Researcher: The target is the phage gp6-like head-tail connector protein from Lactobacillaceae: MAESLITDEMVAEFKAHMHITHSREDPYLRGLLETSAAAVMAITNDKALTDKRVVELVYQRARYAYNDQLEWFDANFQSMLMNLAIENYEGVPDQDNE

The starting nanobody, numbered sequentially along the chain, is: QVKLEESGGGSVQTGGSLRLTCAASGRTSAIVLLGWFRQAPGKEREFVSGILFTLNMKGYADSVKGRFTISRDNAKNTVDLQMNSLKPEDTAIYYCAARVIVGGGLGLGTTDYWGQGTQVTVSS

A model of the two together, with the target as the first chain:
Amino acid sequence: MAESLITDEMVAEFKAHMHITHSREDPYLRGLLETSAAAVMAITNDKALTDKRVVELVYQRARYAYNDQLEWFDANFQSMLMNLAIENYEGVPDQDNE
Amino acid sequence: QVKLEESGGGSVQTGGSLRLTCAASGRTSAIVLLGWFRQAPGKEREFVSGILFTLNMKGYADSVKGRFTISRDNAKNTVDLQMNSLKPEDTAIYYCAARVIVGGGLGLGTTDYWGQGTQVTVSS
């Protein structure tokens, strides 16, 4: 299994946002968070889940996936995803590799 | 590794049009975002337009909305920037930039690549 950045605290926090009080689905919820983190981090170039804005998008994506509405996440958060992707472009043109 | 080559720059008068092309080569199947930034003399680099490939979503800076159109040729891994109604303020070096996934299934990550830039000059 790939090394996960999703902590038990994040799963608990996500469950609180979802108003889920049981633990029967915890492995499934962790999977949704892991998949959502991978997708959001690739777009935003966040390497460590340290930007709270990125973490919120991860939770939102996972919530939409949980409700079988993932196509709506893209539509509802397109502008925020693009803005974060633009903000996190690395460096100047690669002229220093000469 | 991905290589980006810009073309189509040049000089035009105010109100003119230019079409820039950015061609990506190398490991292009992992491109997430491909687009354009520009840097005018004495100013910081700024975003112009880009396409998020995973969402097929286009973005534009407010200063170019309605005048610039970005388009993608999926078969060639190129993006074109059609620049209409050009103004002297659009004068800059235009850089193509790509965000590429570099991690495998065990690691996730991206790296950004840049082209060398193409000059666009708009005279009054």

Modeller: All structures and binding outcomes here are computed predictions, not measurements.

Researcher: Is it correct that changing the binder's Thr110 to Tyr, in CDR3, outperforms the starting design?

Modeller: No, it is predicted to underperform. Thr110 rests against target Ala42 and hydrogen-bonds to Asn45, while its backbone bonds to Lys47. The mutant has no reliable pose, perhaps because a rigid ring fits poorly there. The starting design remains the template, meaning the best so far.

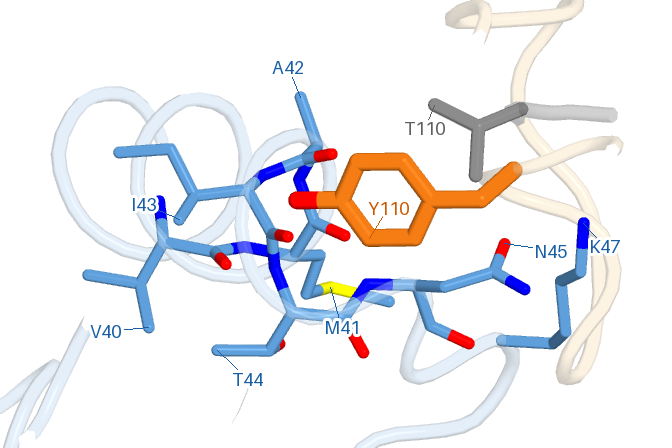
Thr110 to Tyr, laid onto the earlier pose near target Ala42, Asn45 and Lys47, with the old side chain gray, the new one orange and target residues blue. Each close-up shows one of several predicted models, with close polar atoms joined by dashes; the text follows the consensus of the predictions, so the two can differ.

Researcher: Would Leu52 to Ile in CDR2, with Thr110 to Gln and Asp112 to Lys in CDR3, bind better or worse?

Modeller: Neither; predicted binding is about the same, so the template stays. Ile52 keeps leucine's contacts with target Ile43 and Met82. Gln110 trades threonine's bonds for one to the target's Ala42 backbone. Asp112 sits near the like-charged target Glu90, whereas Lys112 forms salt bridges with Glu90 and Asp94. But the pose shifts, and amid other changes, binder Arg99 and Trp114 lose bonds to the target backbone at Asn88 and Glu90 respectively. Gains and losses may cancel.

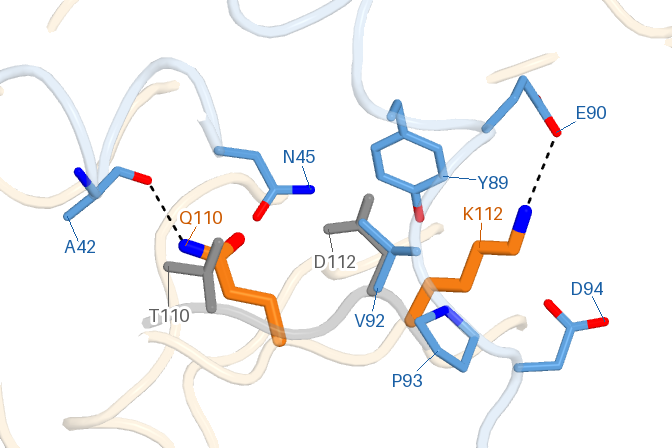
Asp112 to Lys and Thr110 to Gln, with target Ala42, Asn45, Glu90 and Asp94.

Researcher: After Leu55 to Asp, in CDR2, does binding go down?

Modeller: Yes, it is predicted to fall. Leu55 lies against target Ile43 and Asp74, and the mutant finds no dependable placement. Aspartate probably both sacrifices hydrophobic contact and repels Asp74.

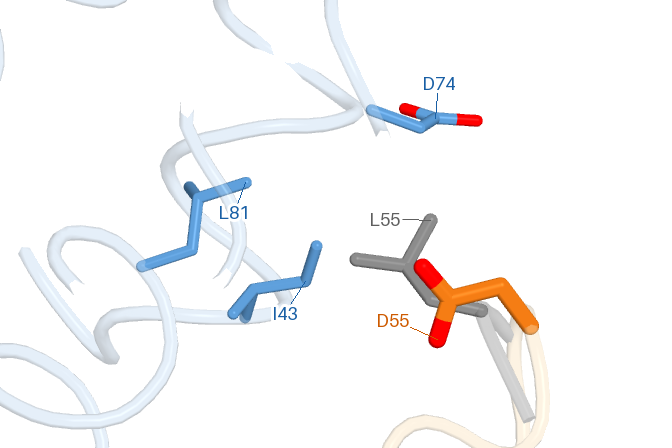
Leu55 to Asp, laid onto the earlier pose beside target Ile43, Asp74 and Leu81.

Researcher: Does Asp112 to Tyr improve binding, or is it a liability?

Modeller: It's a predicted liability. Asp112 touches target Tyr89 and Glu90 and hydrogen-bonds to the Glu90 backbone. Tyrosine removes the charge repulsion, yet the pose becomes uncertain. The ring may be unable to replace that bond.

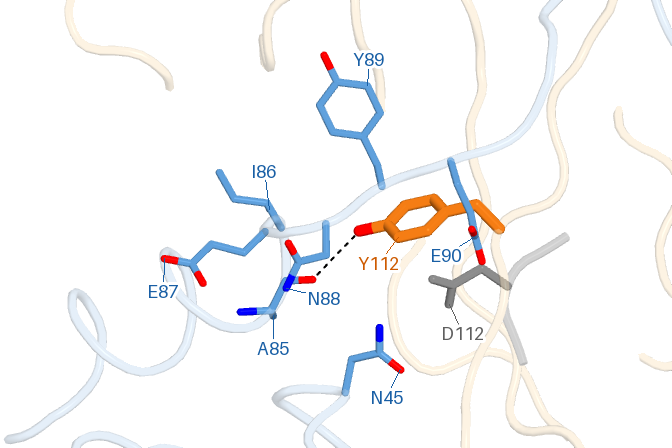
Asp112 to Tyr, near target Asn88, Tyr89 and Glu90.

Researcher: Is it fair to say Asp112 to Ser outperforms the template?

Modeller: No, it is expected to underperform, again without a trustworthy pose. Serine is small, so bulk alone can't explain both losses. I infer that this position needs a polar grip on the target's loop around Glu90, which aspartate supplies and lysine achieves differently in the triple mutant.

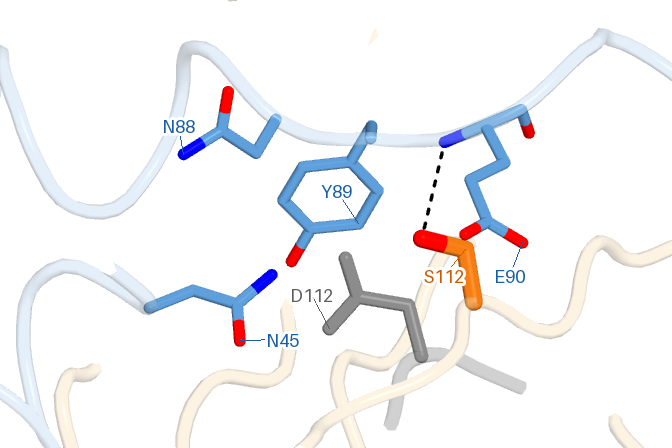
Asp112 to Ser, near target Asn45, Tyr89 and Glu90.

Researcher: Would Arg99 to Leu, in CDR3, bind better or worse?

Modeller: Worse, by prediction. Arg99 leans on target Asn45 and hydrogen-bonds to the backbone at Ile43, Ala85 and Asn88, linking separate helical stretches. Leucine's side chain cannot donate hydrogen bonds, which plausibly explains why the mutant has no settled pose.

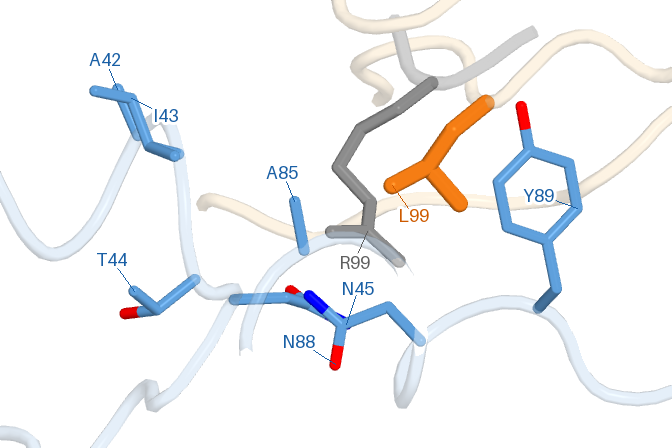
Arg99 to Leu, among target Ile43, Asn45, Ala85 and Asn88.

Researcher: Does binding drop after Leu106 to Val, also in CDR3?

Modeller: No, it stays level in the prediction. Leu106 has no lasting target contact. Valine meets target Ala2 and Glu3, but that chain end may be too mobile to offer much. The template is unchanged.

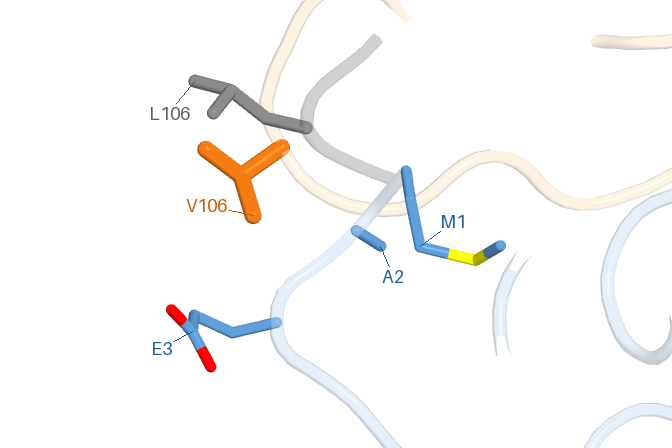
Leu106 to Val, beside target Met1, Ala2 and Glu3.

Researcher: Is Met57 to Phe, in CDR2, an improvement or a liability?

Modeller: It improves predicted binding, and this mutant becomes the template. Met57 lies on target Gln78 and Met82; phenylalanine keeps both and adds Ser79. A broad, rigid ring likely covers this helix face better than a flexible chain.

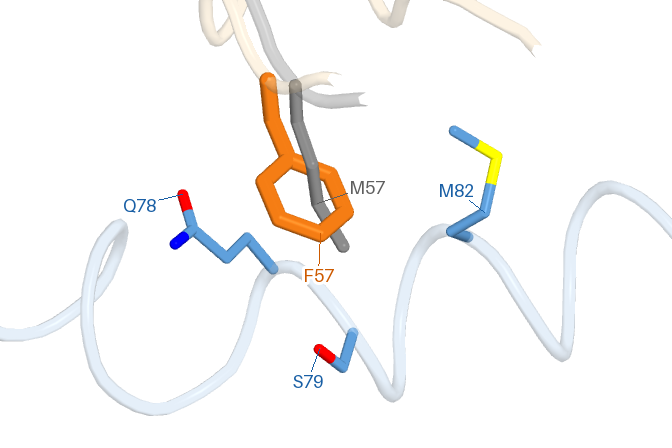
Met57 to Phe, against target Gln78, Ser79 and Met82.

Researcher: Is it correct that Leu55 to Tyr and Gly59 to Ser in CDR2, plus Asp112 to Tyr, outperform the new template?

Modeller: No, the mutant is predicted to be far worse and has no credible pose. In the template, Leu55 contacts target Ile43, Asp74 and Gln78, Gly59 grazes Met82, and Asp112 holds the Glu90 backbone. Tyr112 is unfavorable alone, making it a suspect, but the other edits' shares are unknown.

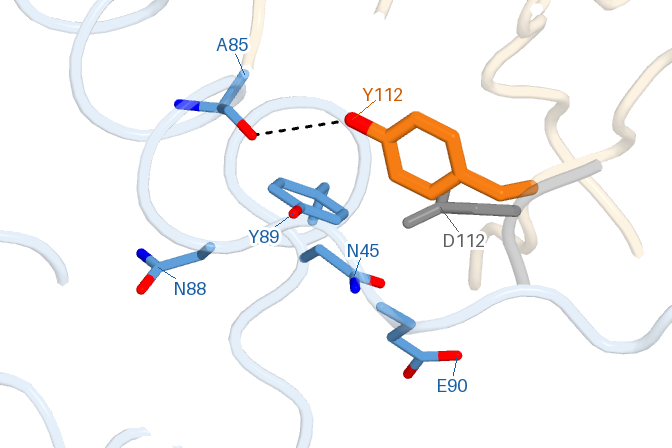
Asp112 to Tyr in the triple mutant, near target Asn88, Tyr89 and Glu90.

Researcher: On this template, would Leu106 to Val bind better or worse?

Modeller: Neither; the prediction is about the same, and leucine stays. It only brushes target Leu5, while valine only brushes Ala38. Such faint, changing partners suggest a peripheral position.

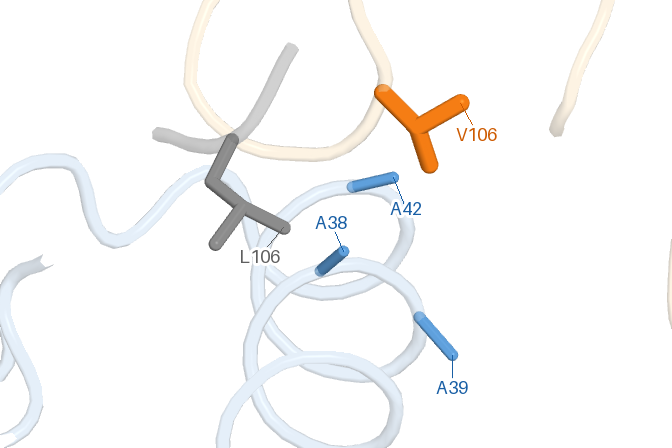
Leu106 to Val, with the old binder laid onto the new pose near target Ala38, Ala39 and Ala42.

Researcher: After Tyr113 to His, in CDR3, does binding go down?

Modeller: No, it is predicted to go up, and His113 joins the template. Tyr113 makes no consistent target contact, while His113 hydrogen-bonds through its backbone to target Tyr89. Tyrosine has the same backbone, so the effect is probably indirect, perhaps a better seating of the loop.

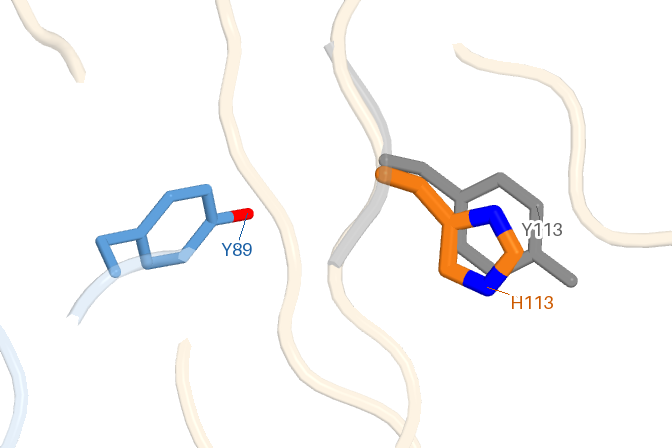
Tyr113 to His, beside target Tyr89.

Researcher: Does Phe57 to Leu help binding or hurt it?

Modeller: It is predicted to hurt. Leucine keeps target Gln78 and Met82 but misses Ser79. The binder's Leu33, Leu52 and Leu55 also lose touch with target Met82, Leu81 and Gln78 respectively, so the ring may help seat its neighbors.

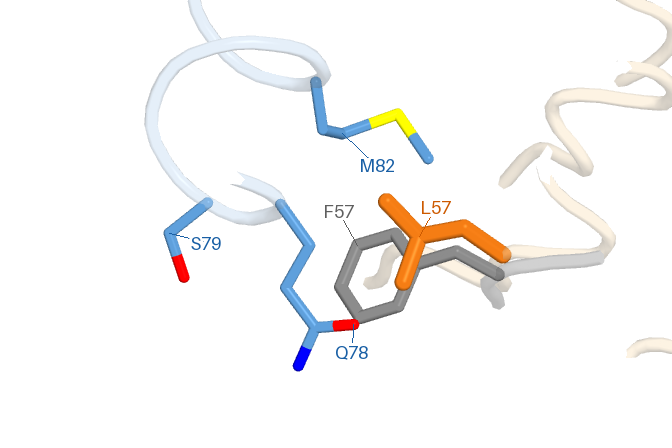
Phe57 to Leu, against target Gln78, Ser79 and Met82.

Researcher: Is it correct that Leu33 to Phe in CDR1, Leu55 to Ile and Leu106 to Val together outperform the template?

Modeller: Correct, by prediction, and all three carry forward. Phe33 retains target Met82 and Tyr89 and adds Ile86, extending the hydrophobic contact. Ile55 keeps Asp74 and Gln78 but gives up Ile43. Neither residue at binder position 106 holds a steady contact. Valine's neutrality on earlier templates points toward the other edits, though neither is tested alone.

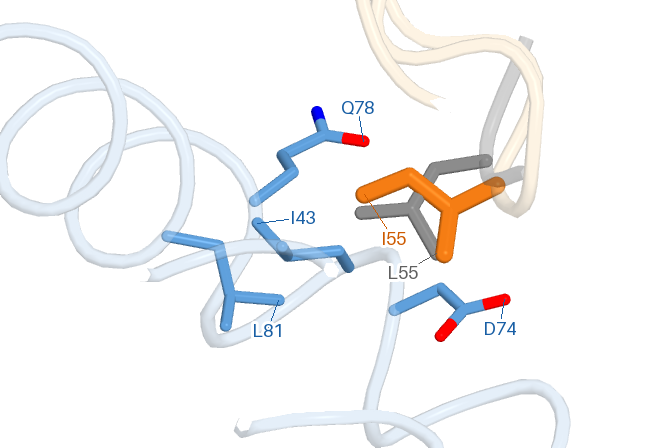
Leu55 to Ile, near target Ile43, Asp74, Gln78 and Leu81.

Researcher: Would Arg99 to Ala bind better or worse?

Modeller: Far worse, according to the model, with no convincing pose. Alanine cannot make arginine's bonds to the target backbone at Ile43, Ala85 and Asn88. With leucine also unfavorable, arginine's reach and hydrogen-bond donors seem to be what matter.

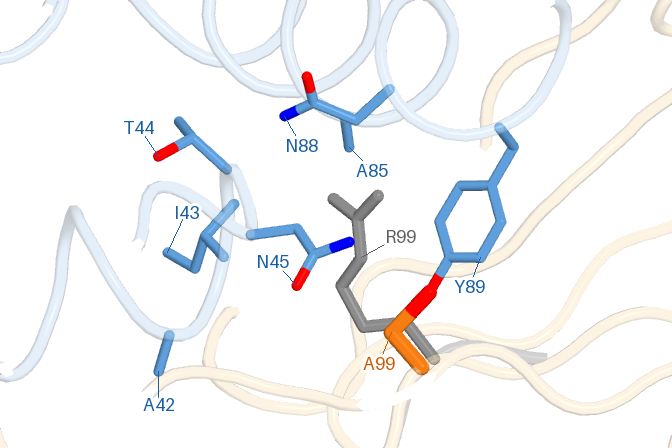
Arg99 to Ala, among target Ile43, Asn45, Ala85 and Asn88.

Researcher: Does binding fall after Ile55 to Asn?

Modeller: Yes, the predicted binding falls. Isoleucine packs against target Asp74 and Gln78, whereas asparagine hardly reaches them, and binder Ile101 loses target Ala42. Asparagine is uncharged, so repulsion may be only part of aspartate's earlier problem. Despite its polar neighbors, this position seems to prefer an aliphatic side chain.

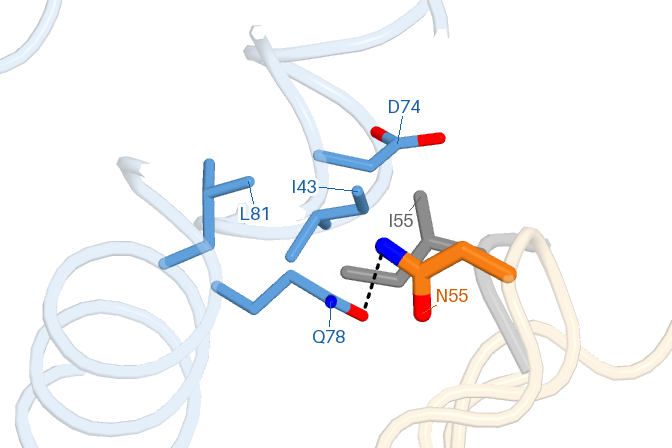
Ile55 to Asn, near target Asp74, Gln78 and Leu81.

Researcher: With Phe33 and Ile55 in place, is Phe57 to Leu an improvement or a liability?

Modeller: It's a predicted liability here too. Contact with target Ser79 disappears again. Binder Ile55 gains target Leu81 but loses Gln78, and binder Phe33 and Phe47 both come away from Met82. That reinforces the idea that Phe57 supports the surrounding patch.

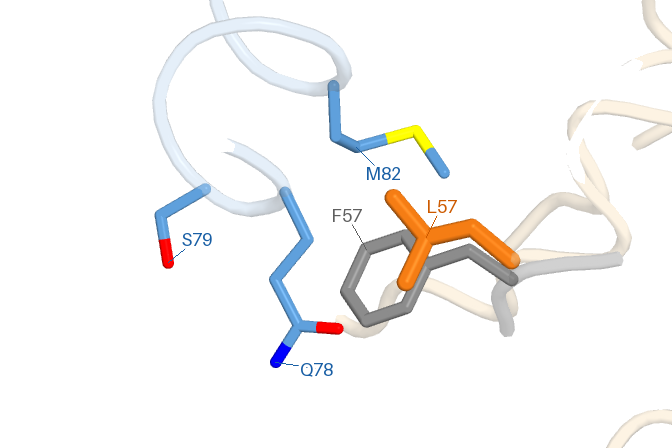
Phe57 to Leu on the updated template, with target Gln78, Ser79 and Met82.

Researcher: Is it correct that Leu52 to Ile alone outperforms the template?

Modeller: No, predicted performance is on par, so leucine stays. Both side chains contact target Ile43, Leu81 and Met82, and this hydrophobic spot apparently accepts either shape.

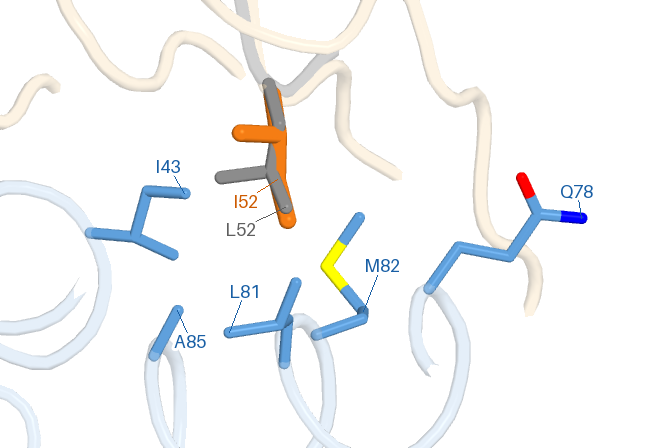
Leu52 to Ile, against target Ile43, Leu81 and Met82.

Researcher: Which design is best overall?

Modeller: The current template, carrying Leu33 to Phe, Leu55 to Ile, Met57 to Phe, Leu106 to Val and Tyr113 to His. It is predicted to bind far better than the start, with a confidently modelled interface. Its sequence is: QVKLEESGGGSVQTGGSLRLTCAASGRTSAIVFLGWFRQAPGKEREFVSGILFTINFKGYADSVKGRFTISRDNAKNTVDLQMNSLKPEDTAIYYCAARVIVGGGVGLGTTDHWGQGTQVTVSS

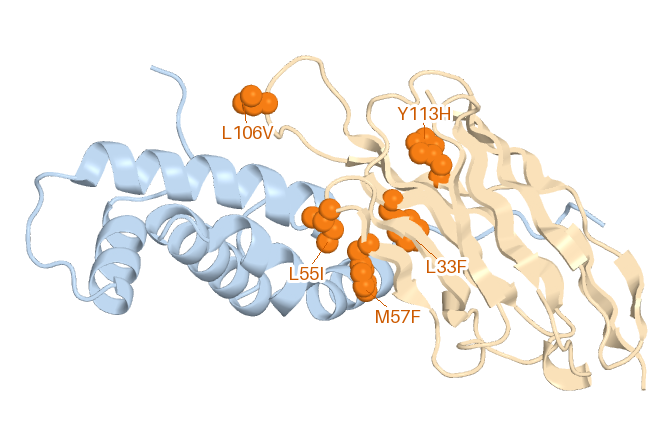
The final complex, with the target pale blue, the binder pale orange and side chains that differ from the start as orange spheres.

Researcher: What does this target want from a binder?

Modeller: The predictions favor hydrophobic cover over the target's helical surface from Gln78 to Ile86. On the binder, that means phenylalanine at 57, leucine or isoleucine at 52, and an aliphatic residue at 55. Phe33 fits too, though its evidence comes from a combined mutant. Framework Phe37, Phe47 and Trp114, never varied, extend the cover across target Ile86 and the Tyr89 loop.

They also favor hydrogen bonds from CDR3. Binder Arg99 appears to be the anchor, bonding to the target backbone, with Thr110 at target Asn45 and Asp112 at Glu90. Gln110 and Lys112 break even in a combined mutant with a shifted pose. Histidine is preferred over tyrosine at binder position 113, while 106 matters little.

The binder edits to avoid, on these predictions, are leucine or alanine at 99, tyrosine at 110, tyrosine or serine at 112, aspartate or asparagine at 55, and leucine at 57.